# Designing a minibinder against a helix-turn-helix protein

A binder for this site must cover exposed hydrophobic side chains that lie among acidic residues, backbone polar groups and a proline-rich tail. Burying nonpolar surface is favorable, but stripping water from a polar group is costly unless it finds a new partner. The target is an HTH cro/C1-type domain-containing protein, and the binder is an 80-residue helical miniprotein. All structures and binding effects described here come from computational prediction rather than measurement.

Target sequence: MSTTPGTALDNQLRRLRFEHGEMTQDALARAVGITRQTIVALEGGRYAPSLELAMRIADVFGRRVDEVFYWRNGSPPPPKI

Starting binder: GLPLEDFSEEEKREMAREQARENIRTLRALVKRSGLSKEVKRSIEARLKARRKQPGDPGLAEDVFKLFLDVSRLMAEANQ

The predicted pose of the binder on its target:
Amino acid sequence: MSTTPGTALDNQLRRLRFEHGEMTQDALARAVGITRQTIVALEGGRYAPSLELAMRIADVFGRRVDEVFYWRNGSPPPPKI
Amino acid sequence: GLPLEDFSEEEKREMAREQARENIRTLRALVKRSGLSKEVKRSIEARLKARRKQPGDPGLAEDVFKLFLDVSRLMAEANQ
Repeated sequence: MSTTPGTALDNQLRRLRFEHGEMTQDALARAVGITRQTIVALEGGRYAPSLELAMRIADVFGRRVDEVFYWRNGSPPPPKI
Repeated sequence: GLPLEDFSEEEKREMAREQARENIRTLRALVKRSGLSKEVKRSIEARLKARRKQPGDPGLAEDVFKLFLDVSRLMAEANQ
């Protein structure tokens, strides 16, 4: 059984779209300037976005990037300060 | 959506390199305009440079993304 690459990066796009006026995948794609097909891949965890794209998506929902995208398998170590 | 298996190995490597470059650019711009201390900014840059010394592969773009999420949280905490 072959699956998409096992990225640790997960997302809340489906939930946020629904809560944001039941936004369609096409509407989100238009808002950030990409194809609907790319949004479908992002939501399904098959394609990791660039940071710039992730920021544009988060802006649509008025959220920080870390509120939309996060690590599924727990917290990474914090950077040294 | 499009599975990555539809691209040649060379295409996948090129896409990963471009994504890593873009993510690095974005991270550095964020750090530069942040209100974080000089010490914290130096620590973030040191981590980025250390990671880049390891051979570039598909994991670099993801590791920069991870660092960006940490920076984003630090900035949000600093502003509260």

The binder initially meets the target through helices 1 and 3. Each step alters the template, meaning the best design so far, and is compared with it. Changes are always in the binder.

## 1. Ala76Ser

Ala76Ser leaves predicted binding essentially unchanged. In helix 3, both alanine and serine rest against the target's Arg64. The added hydroxyl finds no hydrogen-bond partner on the target, which may be why it brings no advantage. The template keeps alanine.

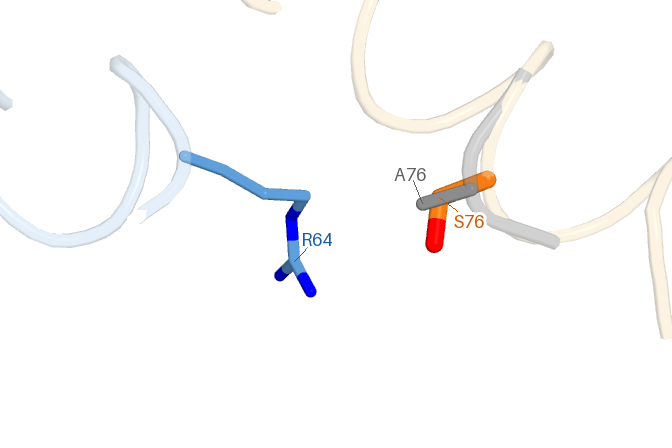
Ala76Ser beside target Arg64, with the old side chain gray, the new one orange and target residues blue. Only one of the repeated predictions is pictured each time, with dashes for its possible hydrogen bonds; the discussion ignores those that don't recur across predictions.

## 2. Asn23Tyr, Leu67Ile and Arg73Lys

Together, Asn23Tyr, Leu67Ile and Arg73Lys rank lower and are discarded. In helix 1, Asn23 hydrogen-bonds to the backbone of target Leu51. Tyrosine still touches Leu51 but bonds to the Pro49 backbone instead. The binder repositions, and its Gln19 loses contact with Pro49 and Ser50.

In helix 3, Lys73 adds a salt bridge to target Asp66, while neither residue at 67 makes lasting target contact. No single change can be blamed, but a new salt bridge does not guarantee a better design.

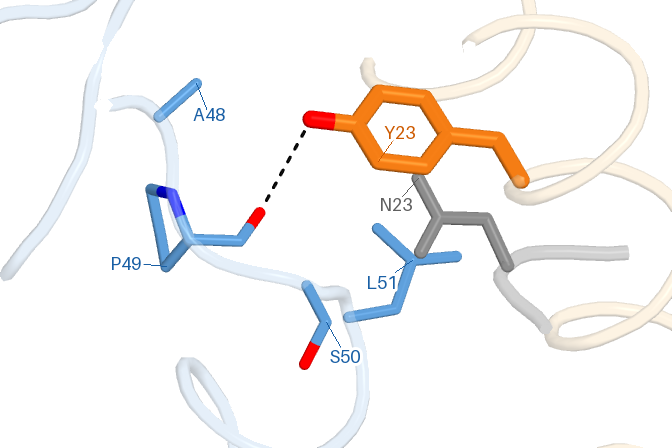
Asn23Tyr with target Ala48, Pro49, Ser50 and Leu51.

## 3. Arg33Leu, Phe65Gln and Arg73Met

Combining Arg33Leu, Phe65Gln and Arg73Met is predicted to impair binding severely, and the template stands. The variant cannot be placed reliably on the target, so only the old contacts are informative. Arg33 in helix 1 grazes target Met55, and Arg73 lies against Asp66.

Phe65 in helix 3 occupies a hydrophobic pocket formed by target Leu9, Pro49, Leu51, Ala54, Val65 and Phe69. A polar amide would suit that pocket poorly, making glutamine the likeliest culprit, although this step does not isolate it.

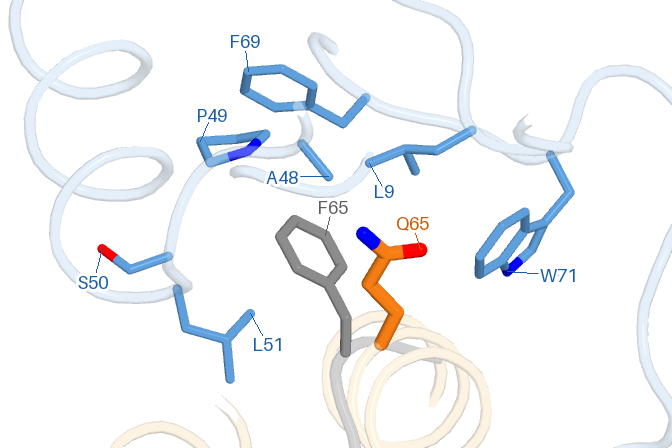
Phe65Gln, overlaid on the earlier pose, with target residues including Leu9, Pro49, Leu51 and Phe69.

## 4. Lys66Leu, Asp70Val and Ser72Leu

With Lys66Leu, Asp70Val and Ser72Leu, predicted binding is improved, and this design becomes the template. All three put nonpolar side chains on helix 3. Leu66 lies against target Trp71, as lysine did. Val70 brushes Pro79, where aspartate had no consistent contact, and Leu72 trades serine's hydrogen bond to target Asp66 for contact with target Val65.

The binder also settles differently, bringing its Glu62 against Thr7. Greater hydrophobic burial is a plausible explanation, but here the credit belongs to the group.

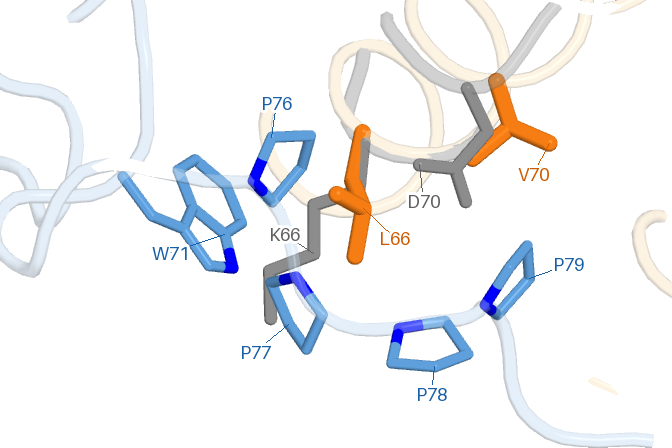
Lys66Leu and Asp70Val near target Trp71 and Pro76 through Pro79.

## 5. Phe65Leu

Phe65Leu is expected to be a much weaker binder and is dropped. No dependable bound structure emerges. Leucine is hydrophobic, but it is smaller than phenylalanine and lacks the flat ring that reaches target Leu9, Pro49, Leu51 and their neighbors. The pocket seems to require the right volume and shape as well as nonpolar character.

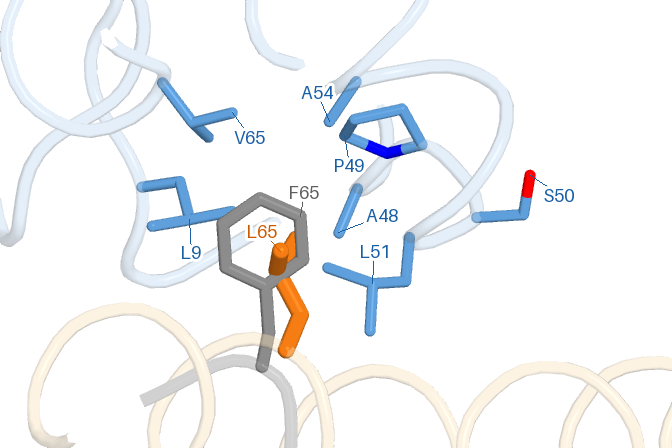
Phe65Leu with target residues including Leu9, Pro49, Leu51, Ala54 and Val65.

## 6. Glu62Asp

Glu62Asp ranks about level with the template, so glutamate stays. Both acids, in helix 3, touch and hydrogen-bond to target Thr7. Aspartate adds a bond to the Ala8 backbone, while the binder's Gln19 loses its bond to the Pro49 backbone. The gain and loss may offset each other, and either side-chain length appears acceptable.

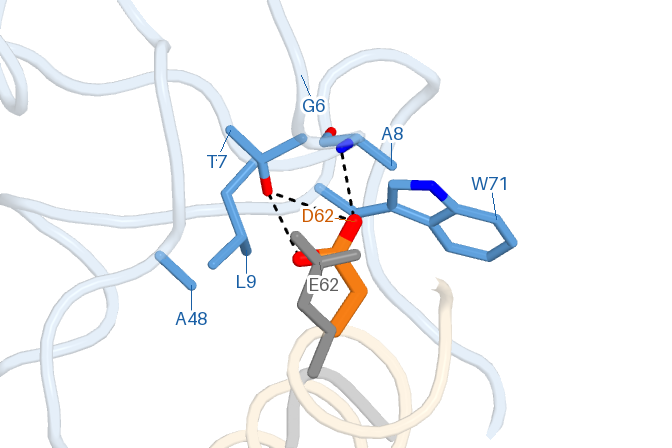
Glu62Asp near target Thr7, Ala8 and Leu9.

## 7. Arg47His

Arg47His is a better predicted binder and is carried forward. Position 47, in helix 2, faces the target's tail. Arginine touches Pro79 and Ile81, whereas histidine here touches only Pro79, so the contacts do not explain the gain. Perhaps a compact, mostly neutral ring fits these nonpolar residues more easily than a long, charged chain.

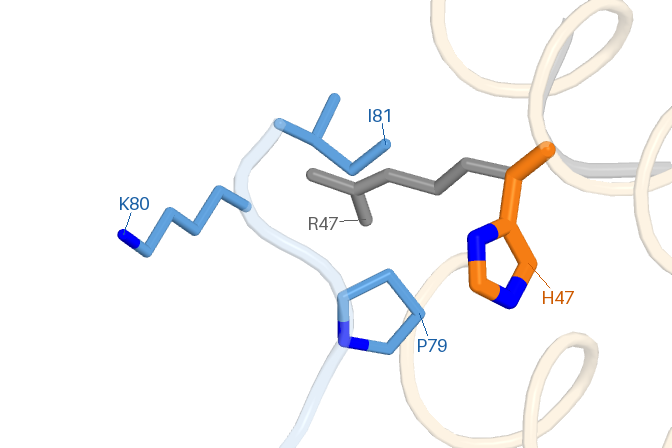
Arg47His beside target Pro79, Lys80 and Ile81.

## 8. Gln19Met

After Gln19Met, predicted binding is about unchanged, and the template retains glutamine. In helix 1, Gln19 hydrogen-bonds to the backbone of target Ala48 and Pro49. Methionine gives up those bonds and lies against Pro49 and Ser50, while the binder's Pro3 gains contact with target Gln37. Close packing can apparently stand in for hydrogen bonding here.

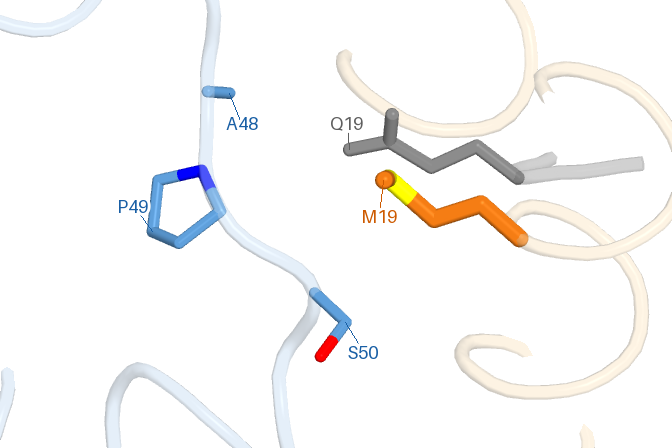
Gln19Met with target Ala48, Pro49 and Ser50.

## 9. Leu66Lys

Leu66Lys, which restores the starting residue, ranks lower, so leucine remains. Either side chain touches target Trp71, but with lysine, other contacts disappear: binder Glu62 with Thr7, Val70 with Pro78, and Leu74 with Ile81. This isolates one change from step 4 and supports leucine's contribution. Its compact, uncharged side chain may help seat helix 3 against the target.

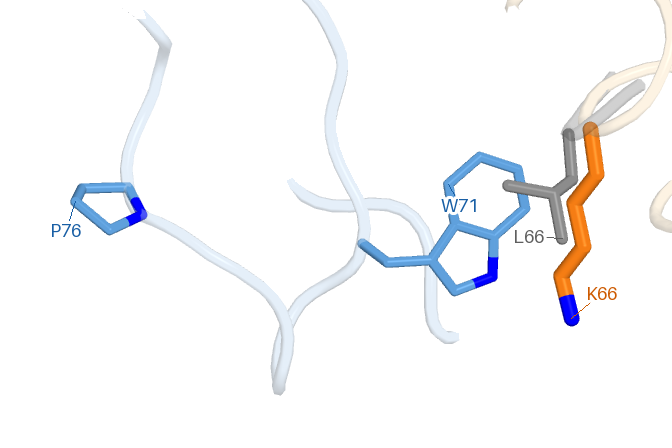
Leu66Lys near target Trp71 and Pro76.

## 10. Leu27Val

Leu27Val is predicted to impair binding and is set aside. Both residues, in helix 1, only skim target Leu51, so the interface offers little explanation. Valine is smaller and less favorable in helices, and it may disturb the binder's own packing.

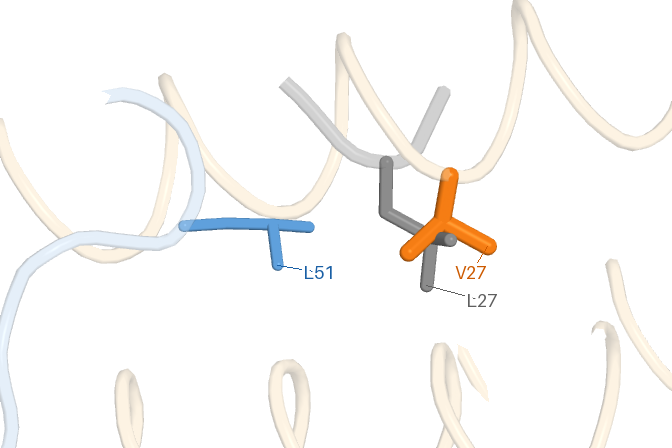
Leu27Val near target Leu51.

## 11. Val70Asp

The reversion Val70Asp is a poorer predicted binder, and valine is kept. In the template, Val70 of helix 3 rests on target Pro78, while aspartate makes no persistent target contact. A proline ring offers nonpolar surface and nothing to balance a carboxylate, which probably explains the preference. Valine's part in step 4 now has independent support.

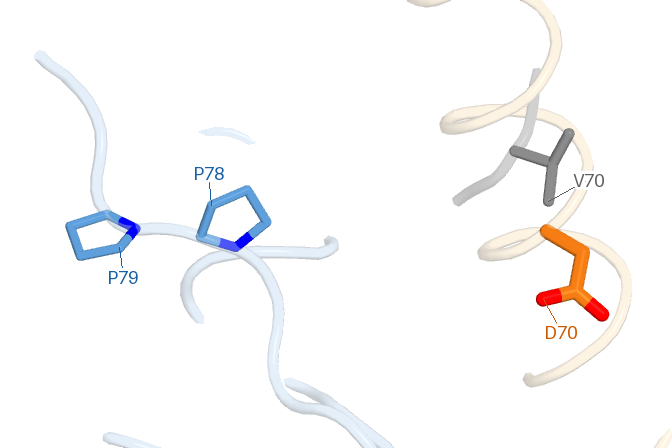
Val70Asp beside target Pro78 and Pro79.

## 12. Leu27Asp

With Leu27Asp, predicted binding is greatly reduced, and the template is unaltered. Leucine has only marginal contact with target Leu51, yet the aspartate variant yields no trustworthy complex. Taken with the valine result, this suggests that Leu27 supports the binder's fold, where a buried charge would be more disruptive than a smaller hydrophobic residue.

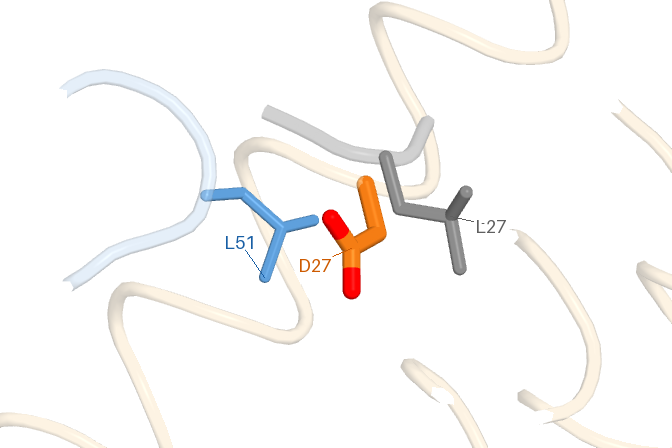
Leu27Asp, superimposed on the earlier pose, near target Leu51.

## 13. Gln19Trp, Asn23Leu and Asp63Trp

The combination of Gln19Trp, Asn23Leu and Asp63Trp ranks far lower and is rejected. Its position on the target is uncertain. The helix 1 changes remove amides that hydrogen-bond to the target backbone, Gln19 at Ala48 and Pro49, and Asn23 at Leu51. Asp63 in helix 3 has no stable target contact to lose.

Since methionine is tolerated at 19, losing that amide alone seems an insufficient explanation. Tryptophan's bulk or the loss of Asn23 could be responsible, but the effects cannot be separated.

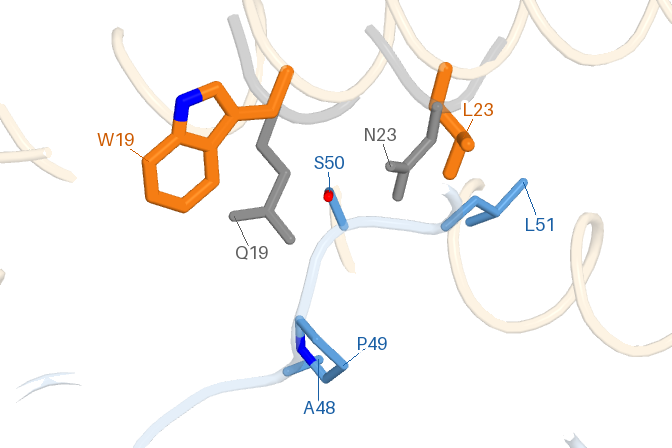
Gln19Trp and Asn23Leu, overlaid on the earlier pose, with target Ala48 through Leu51.

## 14. Thr26Ile

Thr26Ile is predicted to improve binding and joins the template. In helix 1, threonine touches only target Leu51, whereas isoleucine also reaches Glu52 and Met55. It keeps threonine's branched shape but replaces the hydroxyl with an ethyl group, plausibly covering more hydrophobic surface.

Other contacts adjust. Binder Leu69 gains target Tyr70, Leu72 moves from target Val65 to Asp66, Phe68 leaves Met55, and Gln19 loses its bond to Ala48.

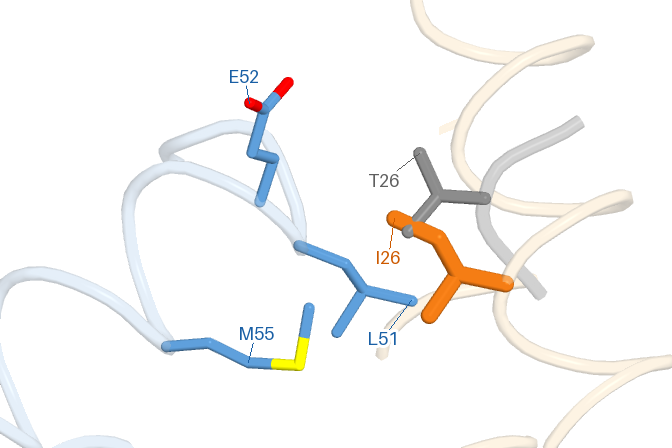
Thr26Ile with target Leu51, Glu52 and Met55.

## 15. Ile44Phe, Phe65Trp and Leu72Phe

A design carrying Ile44Phe, Phe65Trp and Leu72Phe is expected to be a far weaker binder and is not kept. In helix 2, Ile44 lies against target Ile81, which phenylalanine scarcely reaches. Trp65 retains most pocket contacts and adds a hydrogen bond to the Pro49 backbone, while Phe72 spreads over target Arg64, Val65 and Asp66.

Meanwhile, binder Glu62 loses contact with Ala48, and Leu66 with Leu9. The larger rings may crowd the interface, but the contacts neither explain so large a drop nor identify the change responsible.

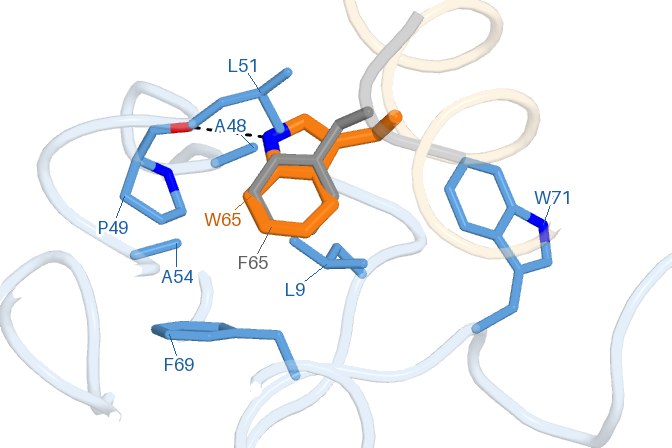
Phe65Trp among target residues including Leu9, Pro49, Leu51, Ala54 and Phe69.

## 16. Leu66Tyr

Predicted binding is reduced by Leu66Tyr, so leucine stays. Leu66 now touches target Leu9 and Trp71. Tyrosine keeps Trp71 but exchanges Leu9 for Pro77 and Pro78, and binder Leu69 loses target Tyr70. As with lysine, a longer side chain with a polar tip seems to seat helix 3 less well.

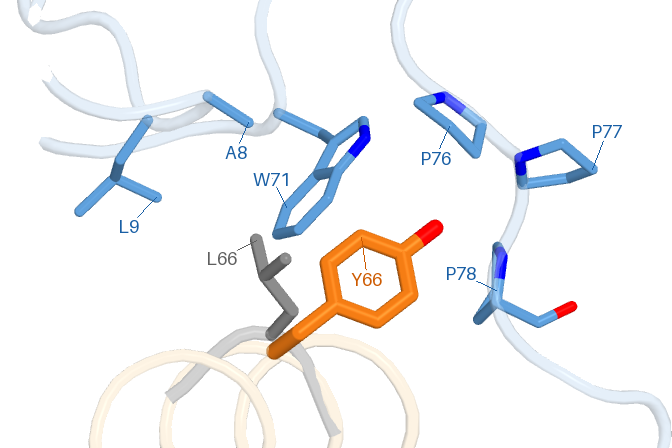
Leu66Tyr with target residues including Leu9, Trp71, Pro77 and Pro78.

## 17. His47Tyr

His47Tyr ranks lower, leaving histidine in place. In the current template, His47 touches target Ile81, while tyrosine has no sustained target contact. Because arginine is also less favored, this spot beside the tail may prefer a compact side chain.

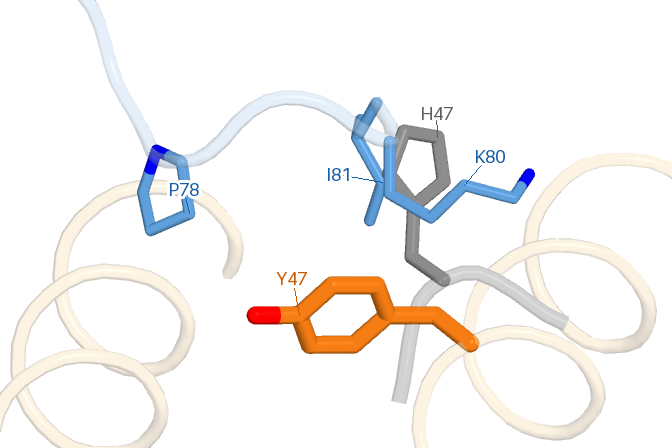
His47Tyr near target Pro78, Lys80 and Ile81.

## 18. Ile26Asp

Ile26Asp is a poorer predicted binder and is not adopted. Aspartate keeps contact with target Leu51 but loses Glu52 and Met55. Among other rearrangements, binder Phe65 and Phe68 both lose target Val65. Like threonine, aspartate offers less nonpolar surface than isoleucine, and its charge may also be repelled by Glu52.

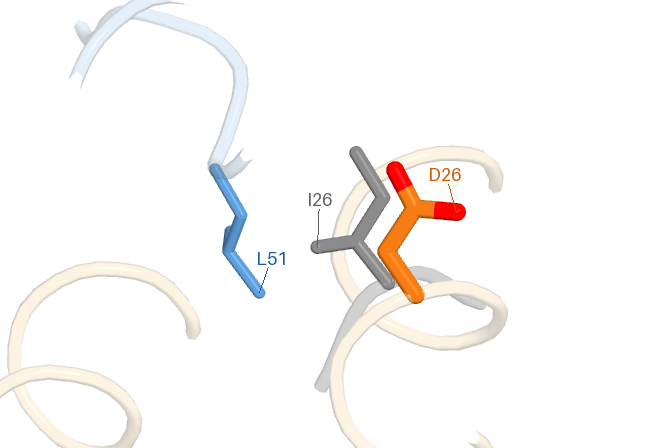
Ile26Asp beside target Leu51, with the old binder superimposed on the new pose.

## The final design and what the target wants

The best design is the template from step 14, carrying Thr26Ile, Arg47His, Lys66Leu, Asp70Val and Ser72Leu. It ranks far higher than the start, and its interface is predicted with confidence.

Final binder: GLPLEDFSEEEKREMAREQARENIRILRALVKRSGLSKEVKRSIEAHLKARRKQPGDPGLAEDVFLLFLVVLRLMAEANQ

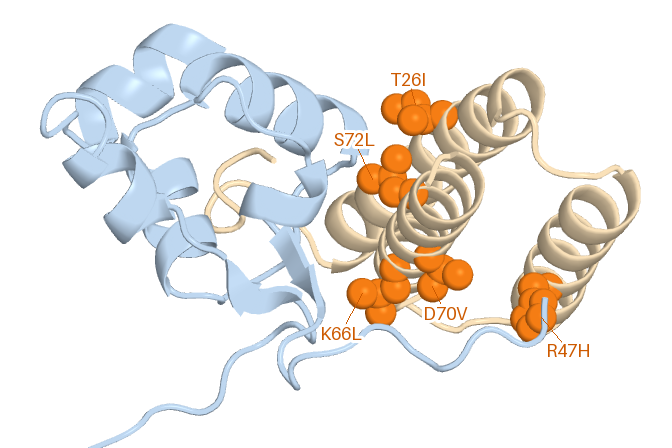
The final complex, with the target pale blue, the binder pale orange and side chains that differ from the start as orange spheres.

The predictions favor a hydrophobic interface centered on binder Phe65, in the pocket lined by target Leu9, Pro49, Leu51, Ala54, Val65 and Phe69. Around it, they favor aliphatic side chains: Ile26 against Leu51 and Met55, Leu66 against Leu9 and Trp71, and Val70 toward the proline-rich tail. Histidine is the preferred residue tried at 47, and Leu27 appears to matter through the binder's own structure. Binder Phe68, Leu69 and Leu72 extend the contact surface, though their individual contributions are untested.

Among the polar contacts, binder Asn23 retains its hydrogen bond to the Leu51 backbone, but is never changed alone. Position 62 accepts either acid beside target Thr7, position 19 accepts glutamine or methionine, and position 76 accepts alanine or serine.

The predictions argue against shrinking Phe65 or Leu27, placing aspartate at 26, 27 or 70, using lysine or tyrosine at 66, using tyrosine at 47, and adding several bulky aromatics at once. They favor nonpolar side chains sized to the surface they cover.